Side-chain substitutions in a nanobody designed against an HPr family protein

The target was an HPr family phosphocarrier protein from Priestia: MSNIVSFNLAGSRLTLKEMTYLYKLTKTHGCKIFFYKDLEICNVAELTKLVPFTLTAKKTQETYVVVEGEDISAVTDKVSKLLEKQEQLASI

The starting binder was a nanobody of 124 residues: EVQLVESGGGLVQPGGSLRLSCAASGFTFSEDIMSWVRQAPGKGLEWVAVILPDPDVKDYVDSVKGRFTISRDNAKKSLYLQMNSLRAEDTAVYYCARTAGYYDSGGGEYSMVRGQGTLVTVSS

Modelled complex:
Amino acid sequence: MSNIVSFNLAGSRLTLKEMTYLYKLTKTHGCKIFFYKDLEICNVAELTKLVPFTLTAKKTQETYVVVEGEDISAVTDKVSKLLEKQEQLASI
Amino acid sequence: EVQLVESGGGLVQPGGSLRLSCAASGFTFSEDIMSWVRQAPGKGLEWVAVILPDPDVKDYVDSVKGRFTISRDNAKKSLYLQMNSLRAEDTAVYYCARTAGYYDSGGGEYSMVRGQGTLVTVSS
Repeated sequence: MSNIVSFNLAGSRLTLKEMTYLYKLTKTHGCKIFFYKDLEICNVAELTKLVPFTLTAKKTQETYVVVEGEDISAVTDKVSKLLEKQEQLASI
Repeated sequence: EVQLVESGGGLVQPGGSLRLSCAASGFTFSEDIMSWVRQAPGKGLEWVAVILPDPDVKDYVDSVKGRFTISRDNAKKSLYLQMNSLRAEDTAVYYCARTAGYYDSGGGEYSMVRGQGTLVTVSS
């Protein structure tokens, strides 16, 4: 049974460290993480697609992070905490 | 100023090998994502291989997995692409590319800088 949880990035771009963190989550937790940008989708585990995907993202575009897998609560908690830090920095 | 200079291209027969090199200067090489990007005749840009500042983290487009190996030497500020078992469809101009992926340290946006490219022709 696979679960799906999505997060809105509210137009923020991910840093290199944050992209690397998400990539590593897919390897350590056996889940899939996807970026959606408008109608385009990118699997975070595919770095050759992820890098150009982030280069073409505009500040004003809404980007979603989608986590898919079995027993993904630990991953979604970590993604949620990552986004909370971005939200707090943006409000200052 | 950022400079990337590719070398090592040439004409090779199918099944042959080439090793591409890229000399970098003008930035902190060890902190950036480096890539090899190619453009086949009449086609758009394709990211062939990506390597992170952690050189153990690397990935390839499916068509070259098992045949190409990306590596970096941070002390020499150099990027490499070992290309084995070359095929006609690998014919392209290959670019060394740098991605600066931070917004908070320089006030800028994500950007890509590439060199002039080096031509690889695989033909019998």

The site comprised two stretches of the target, R13 to K24 and A45 to L55, each running from a loop into a helix. Nanobody CDR2 and framework residue W47 covered much of the second stretch, while all three CDRs reached the first. Numbering is sequential along each chain and follows no antibody scheme. Every structure, and every gain, loss or lack of change in binding, was estimated by computation rather than measured.

The first candidate carried D59V in CDR2, replacing an aspartate that lay against target L47 and hydrogen-bonded to its backbone. Benchmarked against the starting design, it ranked far lower for predicted binding. No reliable pose emerged, plausibly because a valine side chain cannot make that bond.

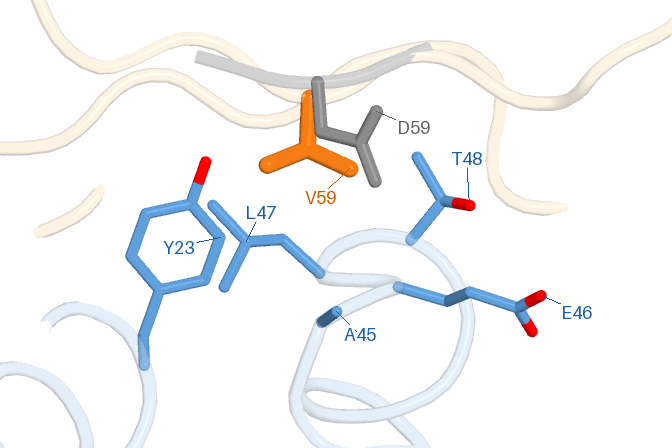
D59V is overlaid on the earlier pose near target E46, L47 and T48, with the old side chain gray, the new one orange and target residues blue. The close-ups each come from a single predicted structure, whose polar contacts are dashed; only those that persist from model to model count as bonds in the text.

G108P replaced a CDR3 glycine that had no consistent contact with the target. The mutant was expected to bind more avidly than the starting design and became the current lead. Proline rested against target R13, L14 and T15, although binder Y110 lost its packing against L14. Replacing glycine probably added contact surface and may have restrained the loop.

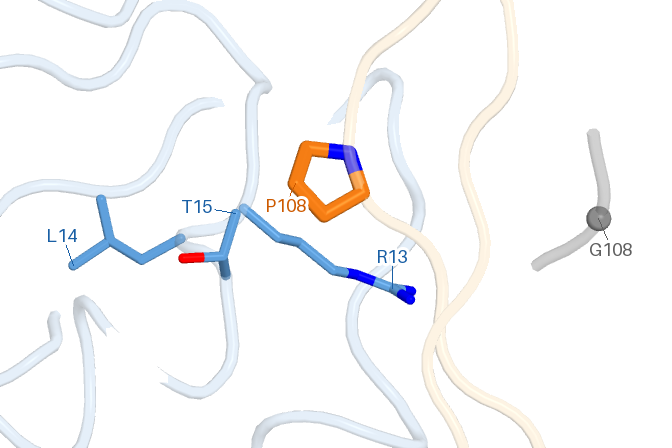
G108P is shown beside target R13, L14 and T15, with the old binder laid onto the new pose.

The next candidate, V57I, enlarged a CDR2 residue lying against target Y23. Predicted binding held, and the substitution was not retained. Isoleucine met the same tyrosine, so its extra methyl group apparently found nothing more to cover.

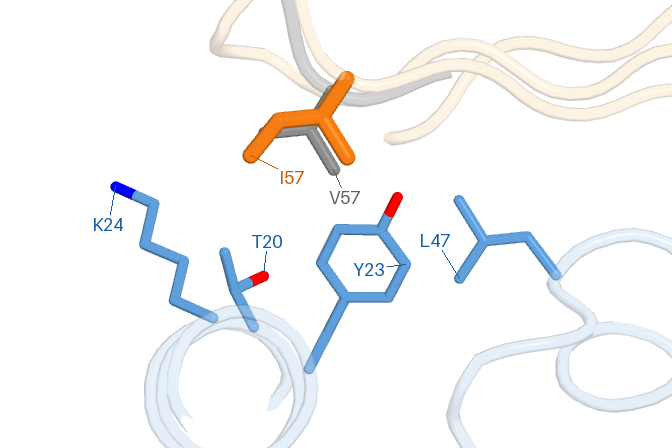
V57I is shown with target T20, Y23, K24 and L47.

P108M exchanged the proline beside target R13, L14 and T15 for a flexible methionine. This seemed to leave computed affinity where it was, and proline stayed. Methionine still reached R13 and T15, suggesting that the ring itself was dispensable.

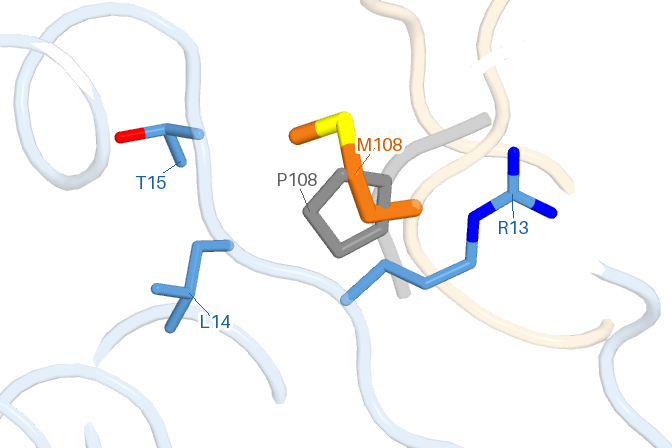
P108M is shown with target R13, L14 and T15.

In CDR2, L52F altered a leucine that touched target T20 and L47. Set against the current lead, the variant ranked higher for predicted binding, and L52F was carried forward with G108P. Phenylalanine kept L47 and traded T20 for target L16 and V51. Its ring probably suited the hydrophobic surface spanning the two helices.

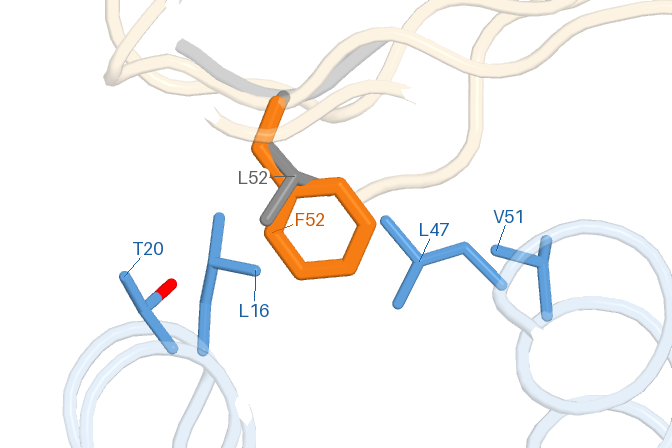
L52F is shown among target L16, T20, L47 and V51.

G107W placed a bulky ring in CDR3, where glycine had only grazed target K59. The mutant was expected to bind much as the current lead did and was set aside. Binder F52 gained contact with target M19, but the tryptophan merely brushed R13 and K59, presumably burying little surface.

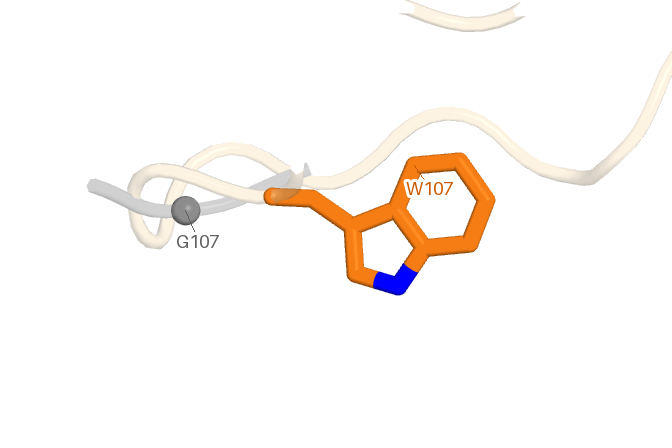
G107W is shown with the old binder laid onto the new pose and no target residue near enough to draw.

D54F replaced a CDR2 aspartate that formed a salt bridge with target K24. Here modelled binding worsened greatly. Phenylalanine scarcely reached target T20 and the pose shifted, separating binder W47, P53 and P108 from target L55, L16 and R13, respectively. The charge pair may therefore have helped to position the whole nanobody.

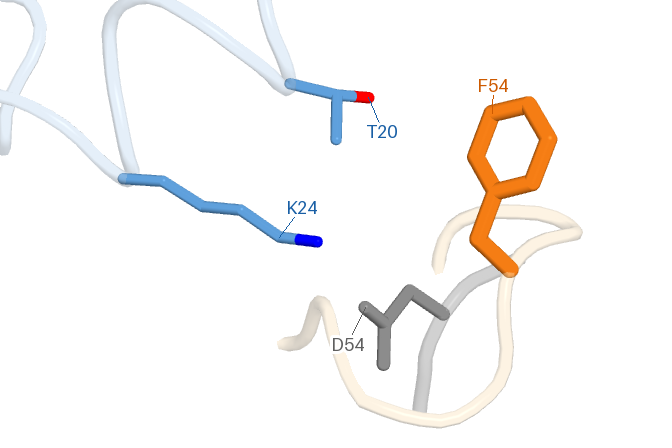
D54F is shown with target T20 and K24.

D59V was then made in the lead carrying P108 and F52, where the aspartate still bonded to the backbone of target L47. It appeared to leave predicted affinity far lower, again without a dependable pose. The added packing elsewhere seemingly could not compensate.

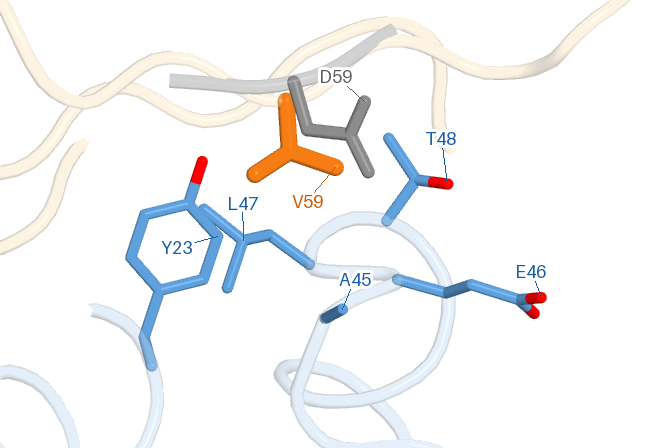
D59V is overlaid on the lead's pose near target Y23 and A45 to T48.

D59L replaced the same partner of target L47 with leucine, which is closer to aspartate in shape. Compared with the current lead, it ranked far lower for computed binding. The complex could not be modelled with confidence, suggesting that shape without polarity was insufficient.

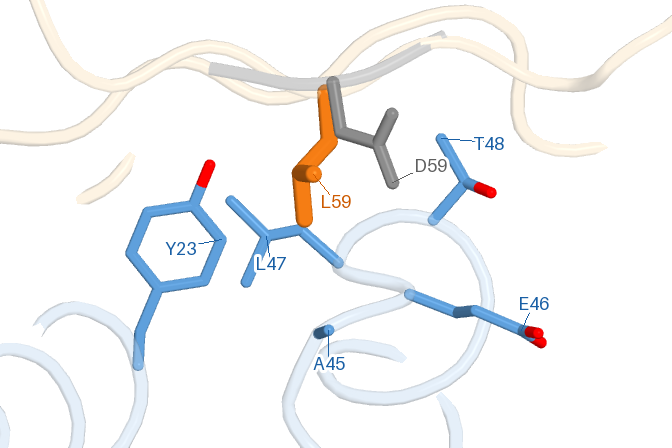
D59L is overlaid on the lead's pose beside target E46, L47 and T48.

In CDR1, E31M changed a glutamate in marginal contact with target L16. The mutant was predicted to bind about as well as the current lead, which was kept. Methionine remained just as peripheral, which may explain the indifference. Elsewhere, binder F52 gained target M19 while binder V50 lost target V51.

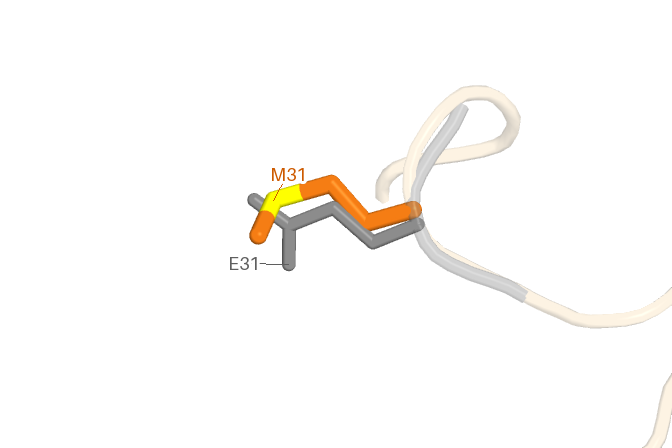
E31M is shown with no target residue close enough to draw.

G107T returned to the glycine that skimmed target K59. Modelled binding held steady, and the lead was unchanged. Threonine made only glancing contact with target G11, S12 and R13, consistent with a position on the rim of the interface.

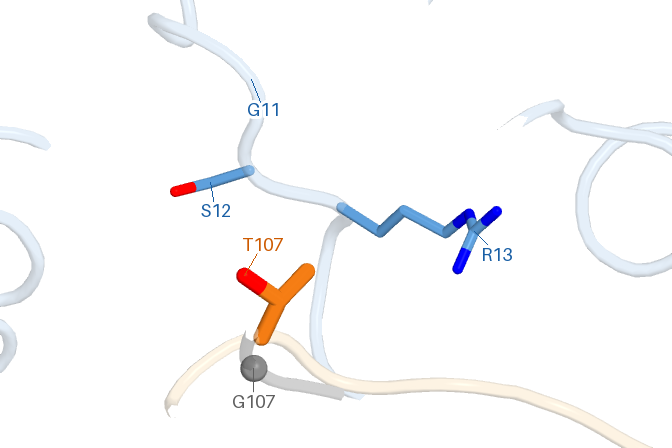
G107T is shown with target G11, S12 and R13.

T99I made a CDR3 residue resting on target V51 and L55 more hydrophobic. Predicted affinity seemed to stay where it was, and threonine was retained. Isoleucine kept both contacts. Binder Y110 gained target L55 but lost a hydrogen bond to the backbone of target L16, and binder P108 lost target R13, so gains and losses may have cancelled.

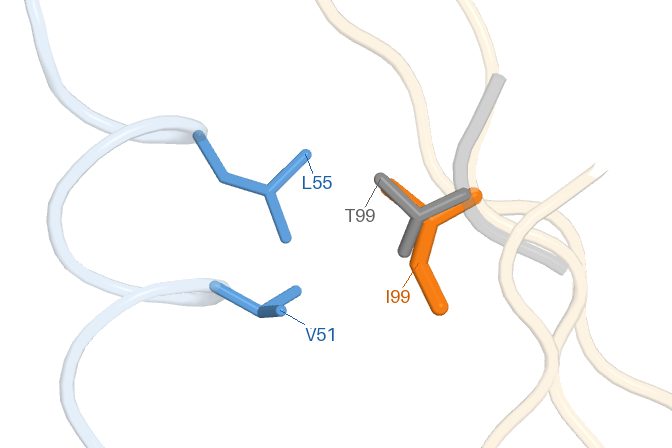
T99I is shown with target V51 and L55.

D59N converted the carboxylate bonded to target L47 into a neutral amide of similar size. Benchmarked against the current lead, the variant ranked far lower for predicted binding, and it gave no trustworthy pose. Since asparagine can also form hydrogen bonds, the charge itself probably mattered. L47 lies at the start of a helix, where exposed backbone NH groups tend to favor an acidic partner.

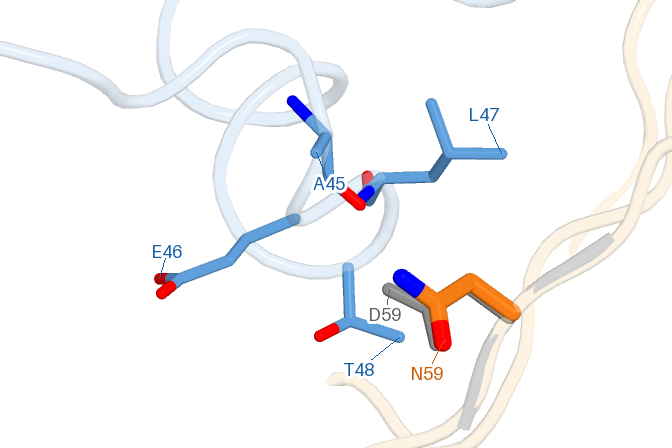
D59N is overlaid on the lead's pose near target A45 to T48.

G101E introduced an acidic side chain at a CDR3 position lacking any stable target contact. The mutant was expected to bind more avidly than the current lead and replaced it. Glutamate lay against target T15 and hydrogen-bonded to the backbone of L16. This is also where a loop enters a helix, so the carboxylate may have played a role like that of binder D59.

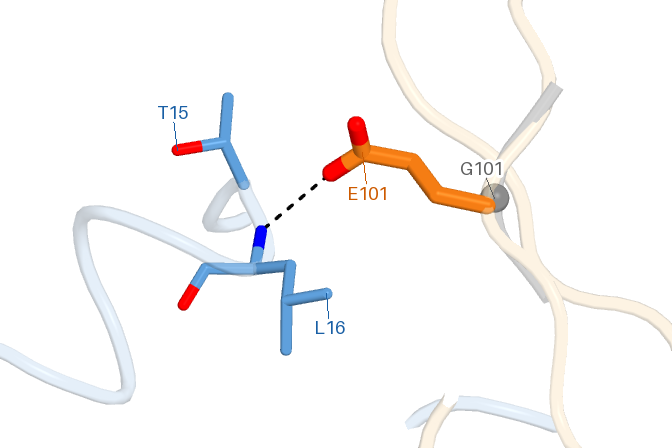
G101E is shown with target T15 and L16.

In this new lead, F52W enlarged the ring that contacted target L16 and L47. Computed binding worsened sharply, and no convincing pose was obtained. A space that accommodated leucine and favored phenylalanine was perhaps too small, or unsuitably shaped, for an indole.

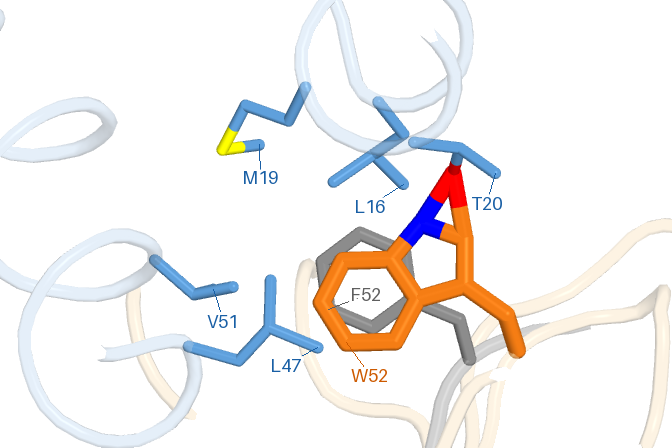
F52W is shown among target L16, M19, T20, L47 and V51.

P108A trimmed the proline, which now touched target R13 and T15. The substitution appeared to leave predicted affinity unchanged and was not adopted. Alanine kept only T15. Proline, methionine and alanine all shared that contact, suggesting that even a small side chain supplied the advantage over glycine.

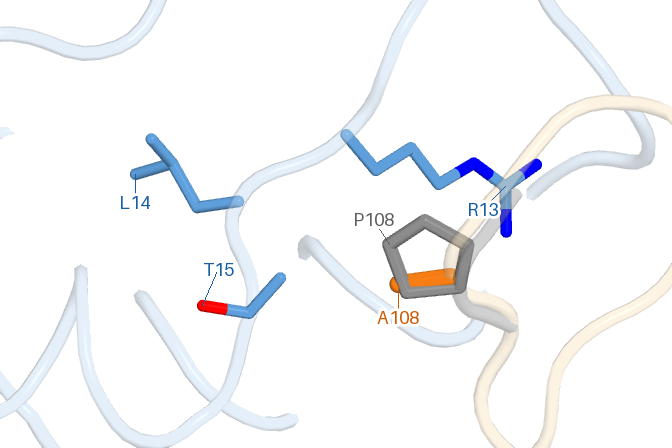
P108A is shown with target R13, L14 and T15.

D59R reversed the charge of the residue bonded to the target L47 backbone. Relative to the current lead, it ranked far lower for modelled binding. The nanobody could not be placed reliably, as might be expected if a long, positive side chain faced a helix end suited to a small anion.

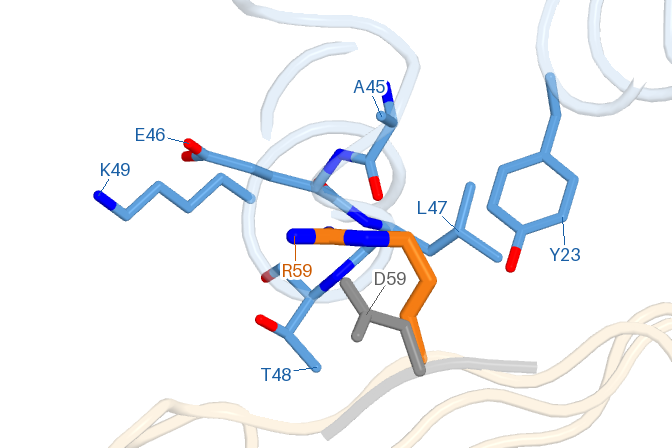
D59R is overlaid on the lead's pose near target Y23 and A45 to K49.

Y102N removed a CDR3 aromatic ring that made no persistent contact with the target. Predicted binding held, and tyrosine was kept. Asparagine found no steady partner either, so the position probably contributed little directly.

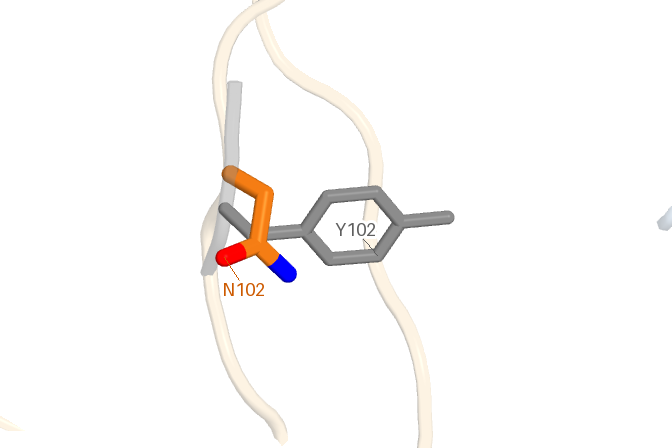
Y102N is shown with no target residue within drawing distance.

The best design overall combined L52F, G101E and G108P, had a confidently modelled interface, and ranked far above the start for predicted binding. Its sequence was: EVQLVESGGGLVQPGGSLRLSCAASGFTFSEDIMSWVRQAPGKGLEWVAVIFPDPDVKDYVDSVKGRFTISRDNAKKSLYLQMNSLRAEDTAVYYCARTAEYYDSGGPEYSMVRGQGTLVTVSS

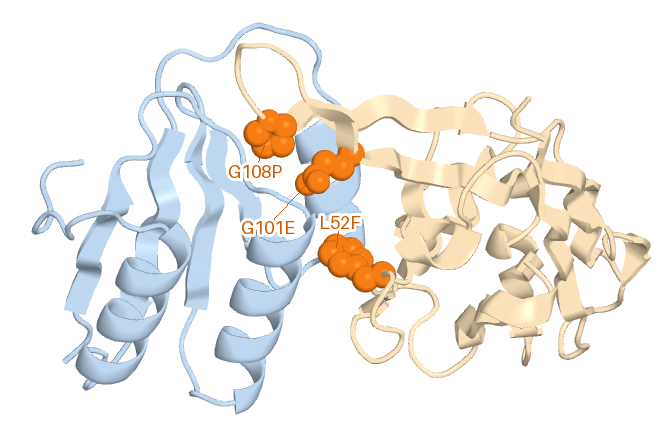
The final complex is shown with the target pale blue, the binder pale orange and the side chains introduced by L52F, G101E and G108P as orange spheres.

Taken together, the predictions favored a hydrophobic center bordered by well-placed acidic residues. In the center, binder I33, W47, V50, F52, T99 and M112 covered target L16, L47, V51 and L55, with phenylalanine the best of the side chains tried at position 52. Around it, they favored aspartate at 59 for the backbone of target L47, glutamate at 101 for the backbone of L16, and aspartate at 54 for K24. Binder position 108 was served about equally by proline, methionine or alanine, each reaching target T15.

The substitutions tried at binder positions 31, 57, 99, 102 and 107 offered no computed advantage. The predictions argued against leaving glycine at 101 or 108, and strongly against tryptophan at 52, trading the salt bridge at 54 for a hydrophobic ring, or replacing D59, even with asparagine.